# Binding a minibinder to cyanobacterial Cmr5

The target was Cmr5 from Cyanobacteriota, a protein associated with the RAMP module of type III-B CRISPR systems.

Target sequence: MTTLDTRTIITPVYEALSGLRNQYNKNNTRLKEQKNQAVELYTYLATWGMMRLKAEEKALSQDGKKDVVKKYFQCLAQITSKPNLAQDSGLDTLKTLSSDEYLGLTGLGLAIAQEFGFWATAIYADITGDD

The site was a largely helical surface and an adjoining loop near the target's N terminus. A 72-residue minibinder lay across it on two helices.

Starting binder: QKKKASKEEIKEFRKQYKAMMKRNIKNARRQLRRYFKRKLGIVDTEDPVEALVKRMKKAYKAGLNYIVKLLQ

Computed backbone of the complex, before any changes:
Amino acid sequence: MTTLDTRTIITPVYEALSGLRNQYNKNNTRLKEQKNQAVELYTYLATWGMMRLKAEEKALSQDGKKDVVKKYFQCLAQITSKPNLAQDSGLDTLKTLSSDEYLGLTGLGLAIAQEFGFWATAIYADITGDD
Amino acid sequence: QKKKASKEEIKEFRKQYKAMMKRNIKNARRQLRRYFKRKLGIVDTEDPVEALVKRMKKAYKAGLNYIVKLLQ
């Protein structure tokens, strides 16, 4: 499907979060971690930037939070057709972008992150509480 | 292989993306103030939040052009 509208951004995000929810359906601790990270992606990205968020794939201690950061970069890689963004080499890819490309990717990344927060509220509606 | 978008499809995407950007920026200040207070322990949030909002607006504008180039 190649419909060009905001669903270009929404659909990969919805599918990523639905997939995580289904994969870990009876693991409430992991689901709470996933929800908490997903609802914070937007403000994290706005505050700390794309390279620091990419590093969190390895730096975070909670597996459910790692799940969400990994899915975020998988969505970003899919939308941009840049598969390296989802790989460990994605840090090198981010490091070598021109300033204009990095800024543009960040803007797209903010849109994706906001959708993560919104759809996590819906998909994880029954999961309550902070870890 | 991806199908290239028509000029009408690109115009509609720009319109929808700009509407999304405006909604996200309208709410960004409250989200960032809450984050600064709860996660970073910062009480006086006005100046750092405004600096981030300005950078976010620039990033959103650049992002629109970026994704349109990918879909041409």

The binder's first helix ran from target Leu4 and Ile9, past Ala111 and Tyr42, to Thr47 and Trp48. Its second helix crossed target Ala46 and the stretch from Leu103 to Ala111. All structures and changes in binding described here were computed, and none was checked by experiment. In each round, a script mutated the best design so far; mutated residues always belong to the binder.

## 1. Ile25 to Ser

Ile25, in the first helix, only grazed target Tyr42. With Ser in its place, the predicted grip on the target loosened, and the starting design was kept.

Ser25 made no lasting contact. Binder Met20 left target Ala111 and the backbone of binder Asn24 lost its hydrogen bond to target Tyr42, although binder Lys58 settled against target Leu103. The bulky Ile may have helped to position its neighbours.

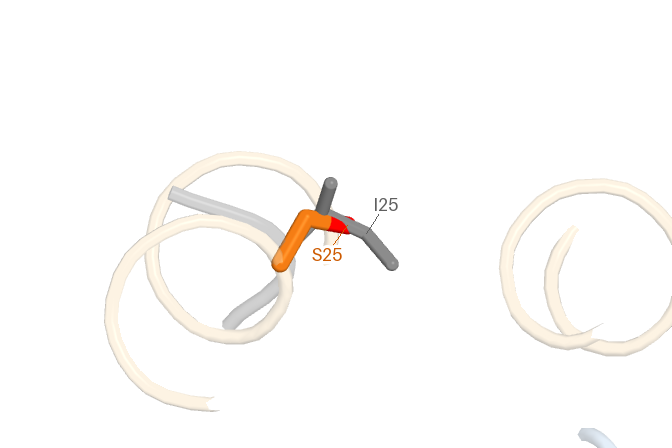
Ile25 to Ser, with the old side chain in gray and the new in orange; target residues, blue in close-ups, are too distant to appear here. These views use one predicted model apiece and draw its polar contacts as dashes; the text goes by what most predictions agree on, which may be fewer bonds.

## 2. Lys39 to Val, Lys58 to Arg, Ala62 to Glu and Gly63 to Phe

Lys39 formed a salt bridge with target Glu40. In the second helix, Ala62 rested on target Leu103, which Lys58 brushed, while Gly63 lay close to target Gly104, Gly107 and Leu108. The starting design was predicted to be by far the better binder, and it stayed.

The variant could not be placed reliably on the target. Phe may have needed room that Gly63 did not offer, but the removed salt bridge or the charge beside target Leu103 could also have contributed.

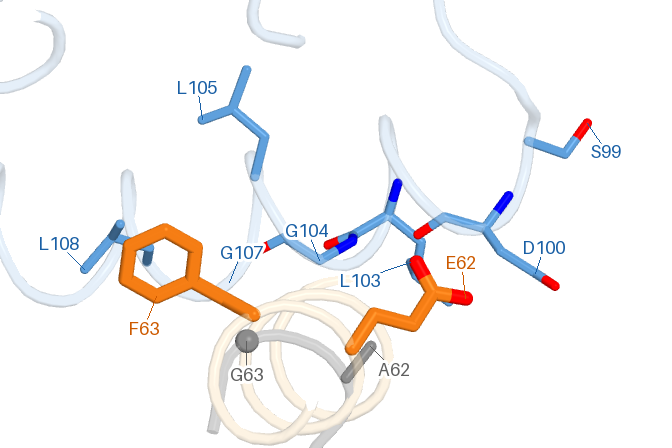
Gly63 to Phe and Ala62 to Glu, laid onto the earlier pose near target Leu103, Gly104, Gly107 and Leu108.

## 3. Lys3 to Met

Lys3, in the N-terminal loop, had no regular partner on the target. Predicted binding with Met was roughly equivalent, and the mutation was not retained.

Met3 skimmed target Ser81. Binder Lys58 gained packing on target Leu103, while binder Tyr17 lost it on target Ile9. The loop position was probably too peripheral to matter much.

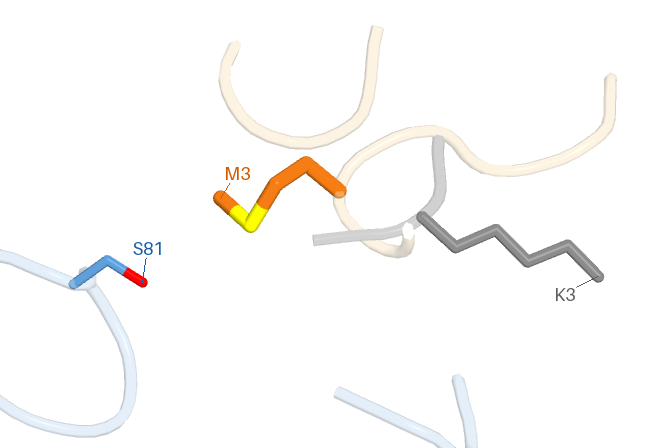
Lys3 to Met beside target Ser81, with the old binder laid onto the new pose.

## 4. Ala5 to Arg and Tyr17 to Asp

Ala5, in the same loop, lightly touched target Leu4, and Tyr17 in the first helix leaned on target Ile9. Carrying both mutations, the binder was predicted to bind far worse, and they were dropped.

No dependable pose emerged. A short, charged Asp would plausibly suit this nonpolar patch poorly, though its effect could not be separated from that of Arg5.

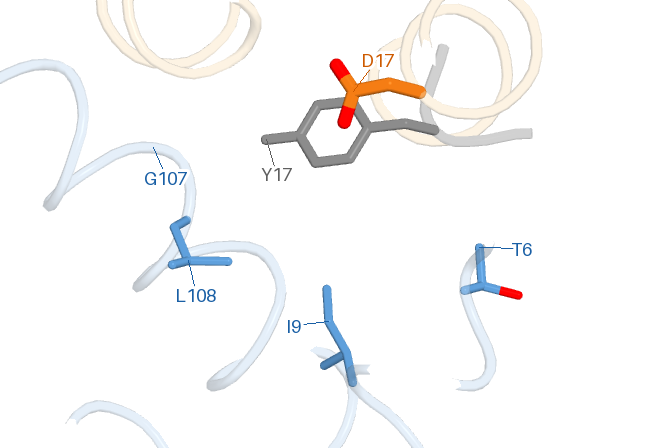
Tyr17 to Asp near target Thr6, Ile9, Gly107 and Leu108.

## 5. Ile10 to Phe, Gln16 to Asn, Tyr17 to Phe and Leu32 to Ser

All four positions lay in the first helix. Ile10 grazed target Leu4, Gln16 met target Asp5 and hydrogen-bonded to the backbone of Thr6, Tyr17 contacted target Ile9, and Leu32 covered target Thr43. The mutations rendered the modelled binder much less sticky, and were discarded.

Phe10 packed on target Leu4 and Phe17 on target Ile9 and Ala111, but the shorter Asn16 and Ser32 scarcely reached their partners. Binder Tyr60 also lost its hydrogen bond to target Tyr42. The losses may have outweighed the added aromatic packing.

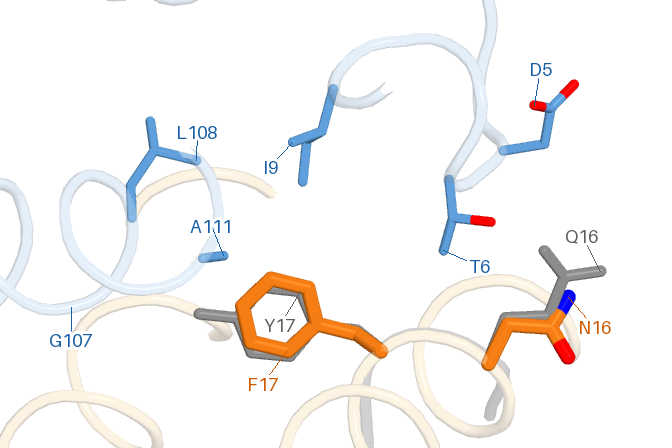
Tyr17 to Phe and Gln16 to Asn, with target Asp5, Thr6, Ile9 and Ala111.

## 6. Met20 to Phe and Gln31 to Val

Met20 lay against target Ala111, and Gln31 against target Tyr42. The doubly mutated form was predicted to grip much less tightly and was set aside.

Its position on the target was uncertain. The rigid Phe may have fitted less easily than flexible Met, and the short, β-branched Val is a poor helix former.

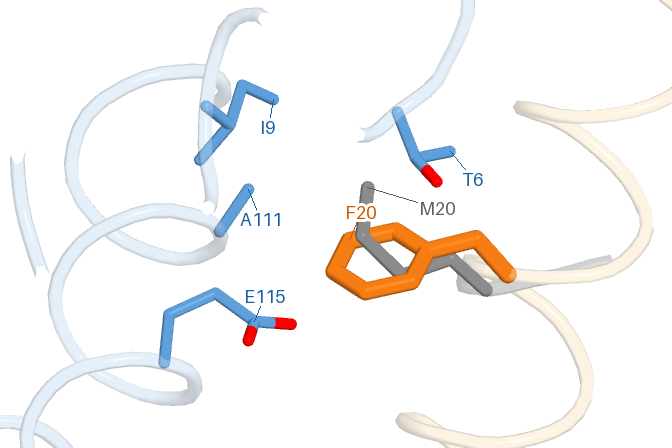
Met20 to Phe near target Thr6, Ile9, Ala111 and Glu115.

## 7. Gln31 to Phe, Leu32 to Phe, Arg55 to Met and Ile67 to Met

Gln31 and Leu32 contacted target Tyr42 and Thr43, respectively. In the second helix, Arg55 brushed target Ala46 and Thr47, and Ile67 sat on target Leu108. The computed grip loosened greatly, so the starting design remained.

The model gave no trustworthy arrangement of the complex. Adjacent Phe rings might have crowded the target helix, but no mutation was tested alone.

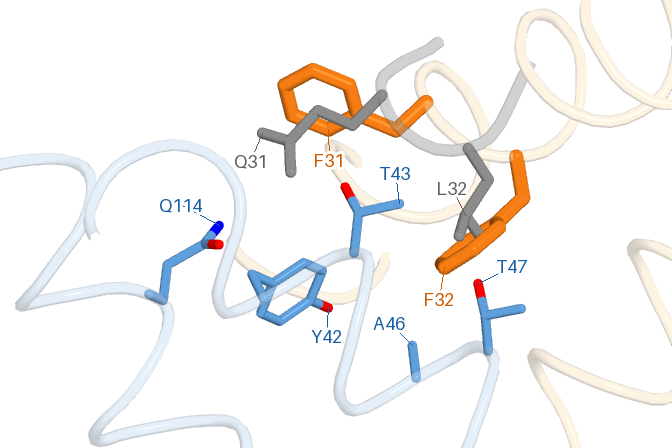
Leu32 to Phe and Gln31 to Phe, facing target Tyr42, Thr43, Ala46 and Thr47.

## 8. Tyr17 to Trp

Tyr17 packed against target Ile9. With Trp there, the binder was predicted to outperform the starting design, and it became the best design so far.

Trp17 lay on target Gly107 and Leu108. Glycine leaves a helix surface open to a flat ring, and the broad indole probably covered this patch better than Tyr. Here the gain could be assigned to a single mutation.

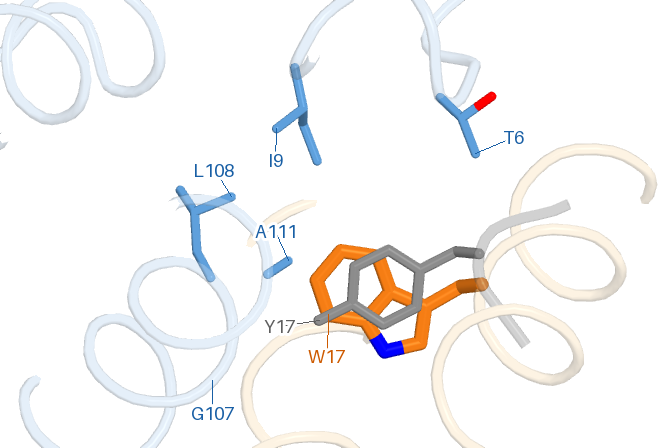
Tyr17 to Trp, with target Ile9, Gly107, Leu108 and Ala111.

## 9. Lys58 to Leu

In the Trp17 design, Lys58 rested on target Leu103. Predicted binding with Leu was about equivalent, and Lys was kept.

Leu58 made only glancing contact with the same residue. The long aliphatic stem of Lys apparently served this edge of the site as well as a hydrophobic side chain did.

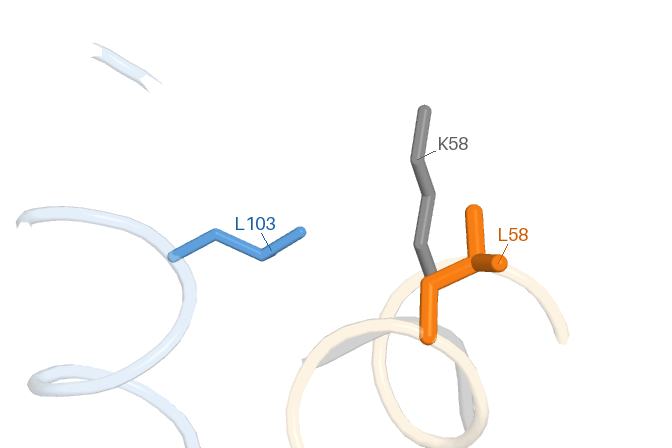
Lys58 to Leu beside target Leu103.

## 10. Ala51 to Glu

Ala51, in the second helix, made no sustained contact with the target. Carrying Glu, the binder was expected to bind much as before, and the mutation was not adopted.

Glu51 also stayed clear of the target, which probably explains why its charge was tolerated. Binder Gln16 gained packing on target Thr6, without evident benefit.

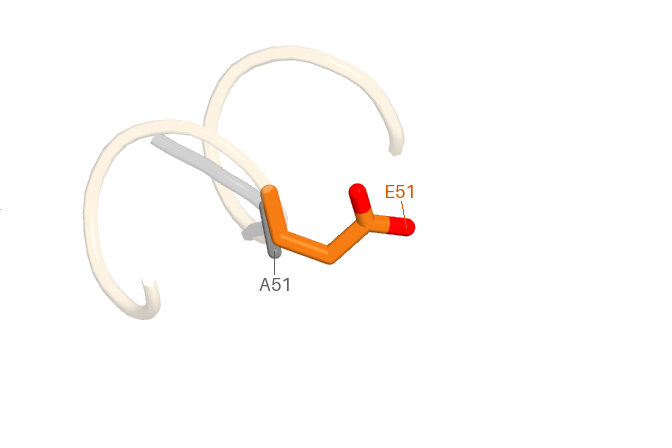
Ala51 to Glu, with no target residue near enough to be drawn.

## 11. Phe13 to Ile, Gln31 to Met, Leu52 to Ile and Ile67 to Leu

Phe13 covered target Leu4 and Asp5, while Gln31, Leu52 and Ile67 met target Tyr42, Thr47 and Leu108, respectively. The mutations left the modelled binder about as sticky as before and were not kept.

Met31 extended to target Thr43, Ile52 added target Ala46, and binder Phe36 settled on target Thr47. However, Ile13 retained only target Leu4, and Leu67 lost its contact. Gains and losses may have cancelled.

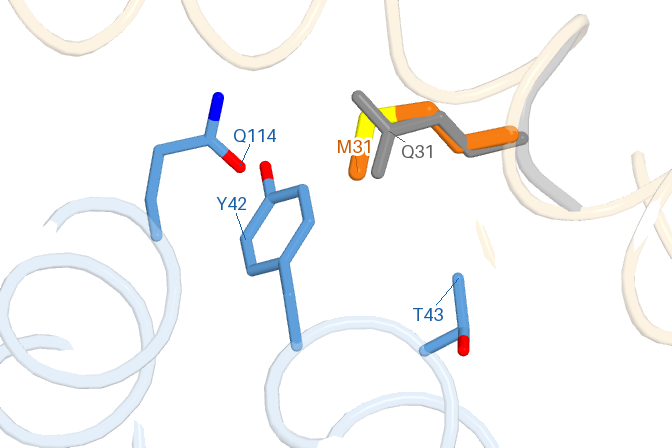
Gln31 to Met near target Tyr42, Thr43 and Gln114.

## 12. Phe36 to Leu and Tyr60 to Arg

Phe36 grazed target Thr47. Tyr60, in the second helix, hydrogen-bonded to target Tyr42 and lay over Leu110 and Ala111. The mutated form was predicted to grip about as tightly, and the best design so far was unchanged.

Leu36 lost touch with the target. Arg60 stretched across target Gly107, Leu110 and Ala111 and hydrogen-bonded to Gln114. A long side chain with a polar tip could apparently stand in for Tyr, even though binder Met20, Asn24 and Leu52 lost contacts.

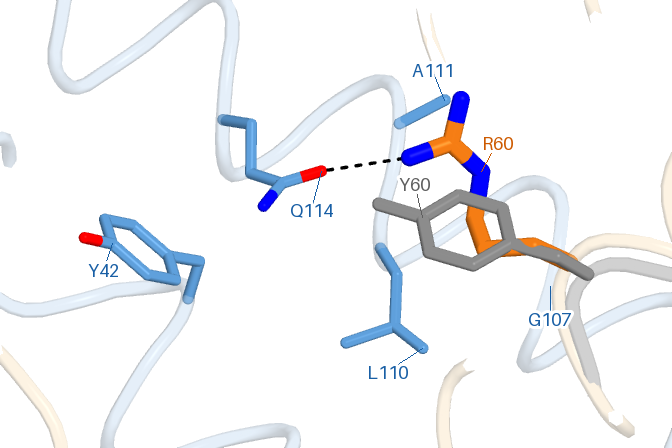
Tyr60 to Arg among target Tyr42, Gly107, Leu110, Ala111 and Gln114.

## 13. Ala28 to Gly and Leu52 to Lys

Ala28 in the first helix packed on target Tyr42, and Leu52 in the second on target Thr47. The predicted grip tightened, and both mutations were carried forward.

Lys52 kept the packing and added a hydrogen bond to the backbone of target Thr47, which neither Leu nor Ile could offer through its side chain. Gly28 only skimmed target Tyr42. The new bond was a plausible source of the gain, although Gly28 may have contributed.

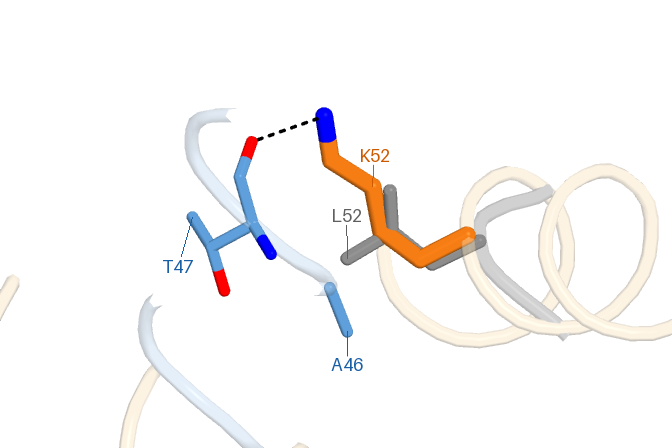
Leu52 to Lys beside target Ala46 and Thr47.

## 14. Ile10 to Met, Phe13 to Arg, Ala59 to Gly and Tyr60 to Trp

Ile10 now packed on target Leu4, and Phe13 on target Leu4, Asp5 and Thr6. Ala59 sat on target Thr106, and Tyr60 held target Tyr42, Leu110 and Ala111. The best design so far was predicted to remain much the better binder, and it was retained.

Met10 disengaged, Arg13 traded packing for a hydrogen bond to the backbone of target Thr2, and Gly59 made only faint contacts. Trp60 kept its packing but lacked the hydrogen bond that Tyr and Arg had each made. Weakening both helices at once probably accounted for the size of the loss.

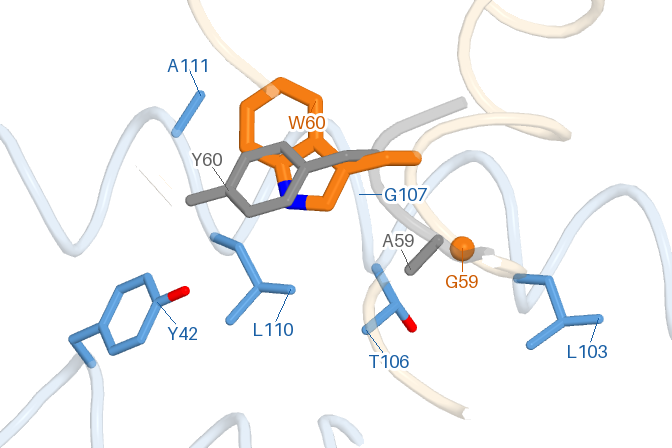
Tyr60 to Trp and Ala59 to Gly, with target Tyr42, Thr106, Leu110 and Ala111.

## 15. Phe36 to Leu and Met56 to Leu

Phe36 by now packed on target Thr47, while Met56 spanned target Tyr42, Ala46 and Leu110. Predicted binding was weaker, and the pair was rejected.

Leu36 again made no contact, and Leu56 fell short of target Tyr42. Binder Asn24, Lys52 and Tyr60 all lost hydrogen bonds. Since Leu36 had been tolerated in round 12, the shorter reach of Leu56 was the likelier cause, though the designs differed elsewhere too.

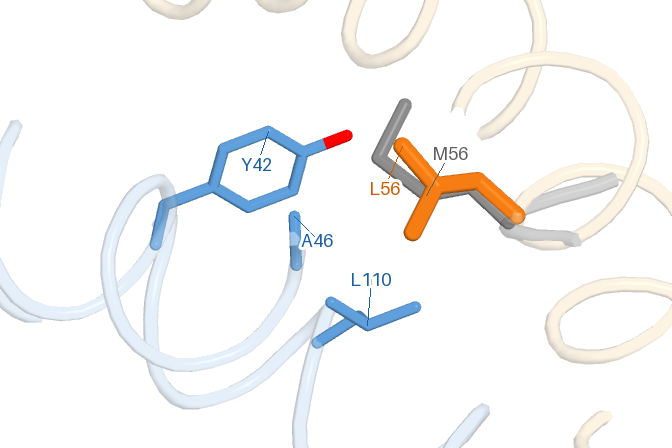
Met56 to Leu among target Tyr42, Ala46 and Leu110.

## 16. Asn27 to Lys, Val43 to Lys, Lys52 to Arg and Leu64 to Glu

Asn27 brushed target Gln114, and Lys52 packed on target Thr47 and bonded to its backbone. Val43, in the connecting loop, and Leu64, in the second helix, had no steady partners. Carrying these mutations, the binder was predicted to bind better, and it became the best design so far.

Arg52 preserved the backbone bond, Lys27 remained marginal, and Lys43 and Glu64 stayed off the target. Binder Gln31 gained a hydrogen bond to target Gln114, while binder Asn24 lost its bond to target Tyr42 and binder Tyr66 left target Leu108. These contacts did not clearly explain the gain.

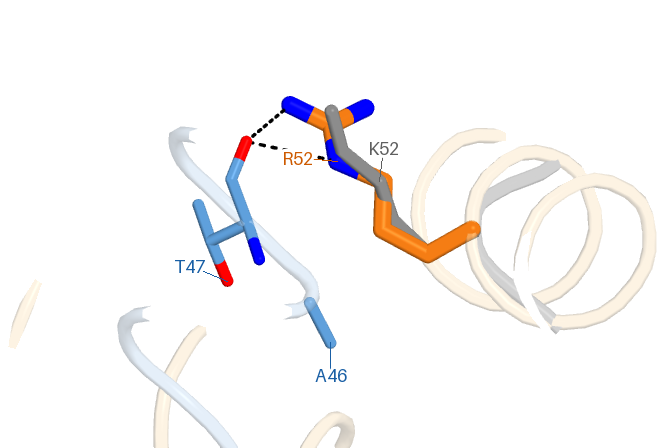
Lys52 to Arg beside target Ala46 and Thr47.

## 17. Gln1 to Leu and Leu71 to Ile

At the binder's two ends, Gln1 had no lasting contact and Leu71 rested on target Leu4. The mutations made the modelled binder no more or less sticky to any clear degree, and were left out.

Leu1 reached target Ile9 and Ile79, Ile71 stayed on target Leu4, and binder Arg52 packed on target Thr47. Contacts from a presumably mobile terminus may have been worth little.

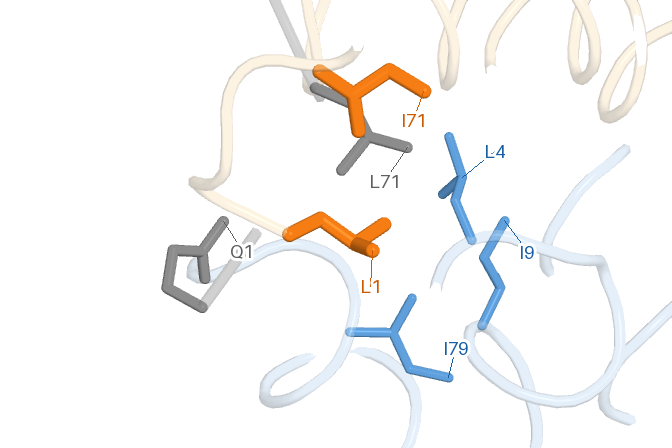
Gln1 to Leu and Leu71 to Ile near target Leu4, Ile9 and Ile79, with the old binder laid onto the new pose.

## 18. Gln16 to His

Gln16 lay against target Asp5. The His form was predicted to grip about as tightly, and Gln was retained.

His16 had no persistent partner, which suggested that this contact with the target's N-terminal loop contributed little.

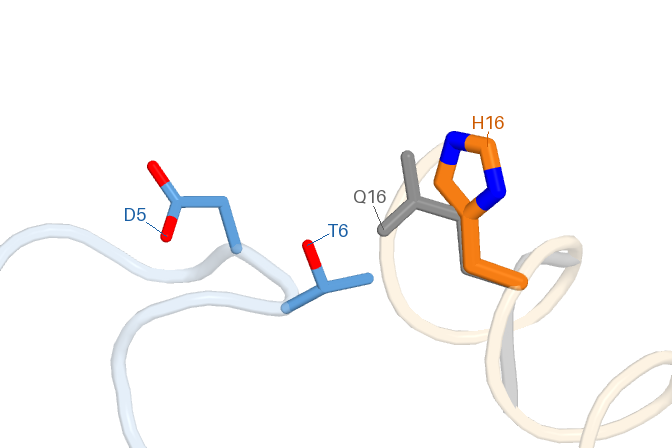
Gln16 to His near target Asp5 and Thr6.

## 19. Leu40 to Val

Leu40, at the end of the first helix, packed on target Trp48. The predicted grip neither tightened nor loosened appreciably, and Leu stayed.

Val40 no longer reached the target. Binder Leu32 left target Ala46, and binder Tyr35 and Arg52 lost their hydrogen bonds to target Trp48 and Thr47. The contacts did not explain why these losses cost so little, and they cautioned against treating either bond as essential.

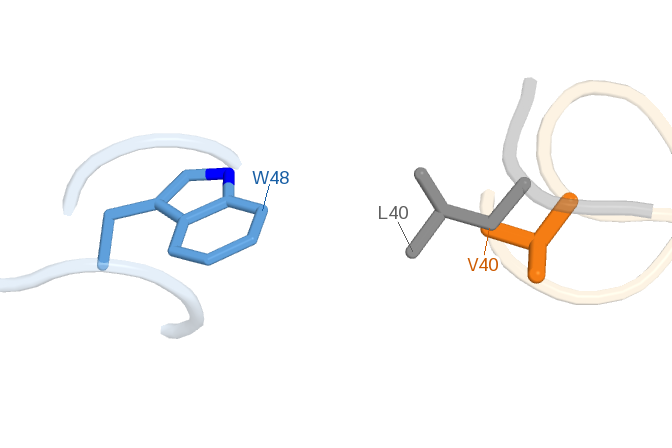
Leu40 to Val beside target Trp48.

## The resulting design

The best design overall came from round 16. It differed from the start by Tyr17 to Trp, Asn27 to Lys, Ala28 to Gly, Val43 to Lys, Leu52 to Arg and Leu64 to Glu. It was predicted to bind far better than the starting design, with a confidently modelled interface.

Final binder: QKKKASKEEIKEFRKQWKAMMKRNIKKGRRQLRRYFKRKLGIKDTEDPVEARVKRMKKAYKAGENYIVKLLQ

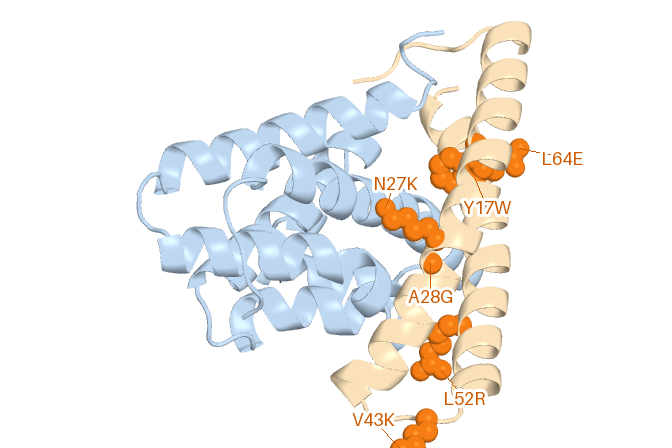
The final complex, with the target in pale blue, the binder in pale orange and the side chains that differ from the start as orange spheres.

## What the predictions favored

The clearest preference was for a broad aromatic ring at binder position 17, where Trp finally lay over target Gly107 and Ala111. Nearby, binder Met20 covered target Ala111 and the long, flexible Met56 spanned target Tyr42, Ala46 and Leu110. Position 60 suited a side chain that could both pack and hydrogen-bond, whether Tyr or Arg. At position 52, both improved designs that changed it placed Lys or Arg against the backbone of target Thr47, though always alongside other mutations.

Around this centre, binder Leu32, Tyr35 and Phe36 covered the target surface from Thr43 to Trp48, with Gln31 bonded to target Gln114 and Lys39 paired with target Glu40. Small residues at binder positions 59, 62 and 63 let the second helix lie close to the target, and binder Phe13 and Leu71 enclosed target Leu4.

The predictions disfavored Ser at binder position 25. More tentatively, because the mutations came in groups, they argued against charge at positions 17 and 62, Phe at 20, 31, 32 and 63, and shorter side chains at 32 and 56. The changes tried at positions 1, 3, 40, 51, 58 and 71, and His at 16, made little predicted difference, so the models favored a close fit at the centre of the site over added contacts at its rim.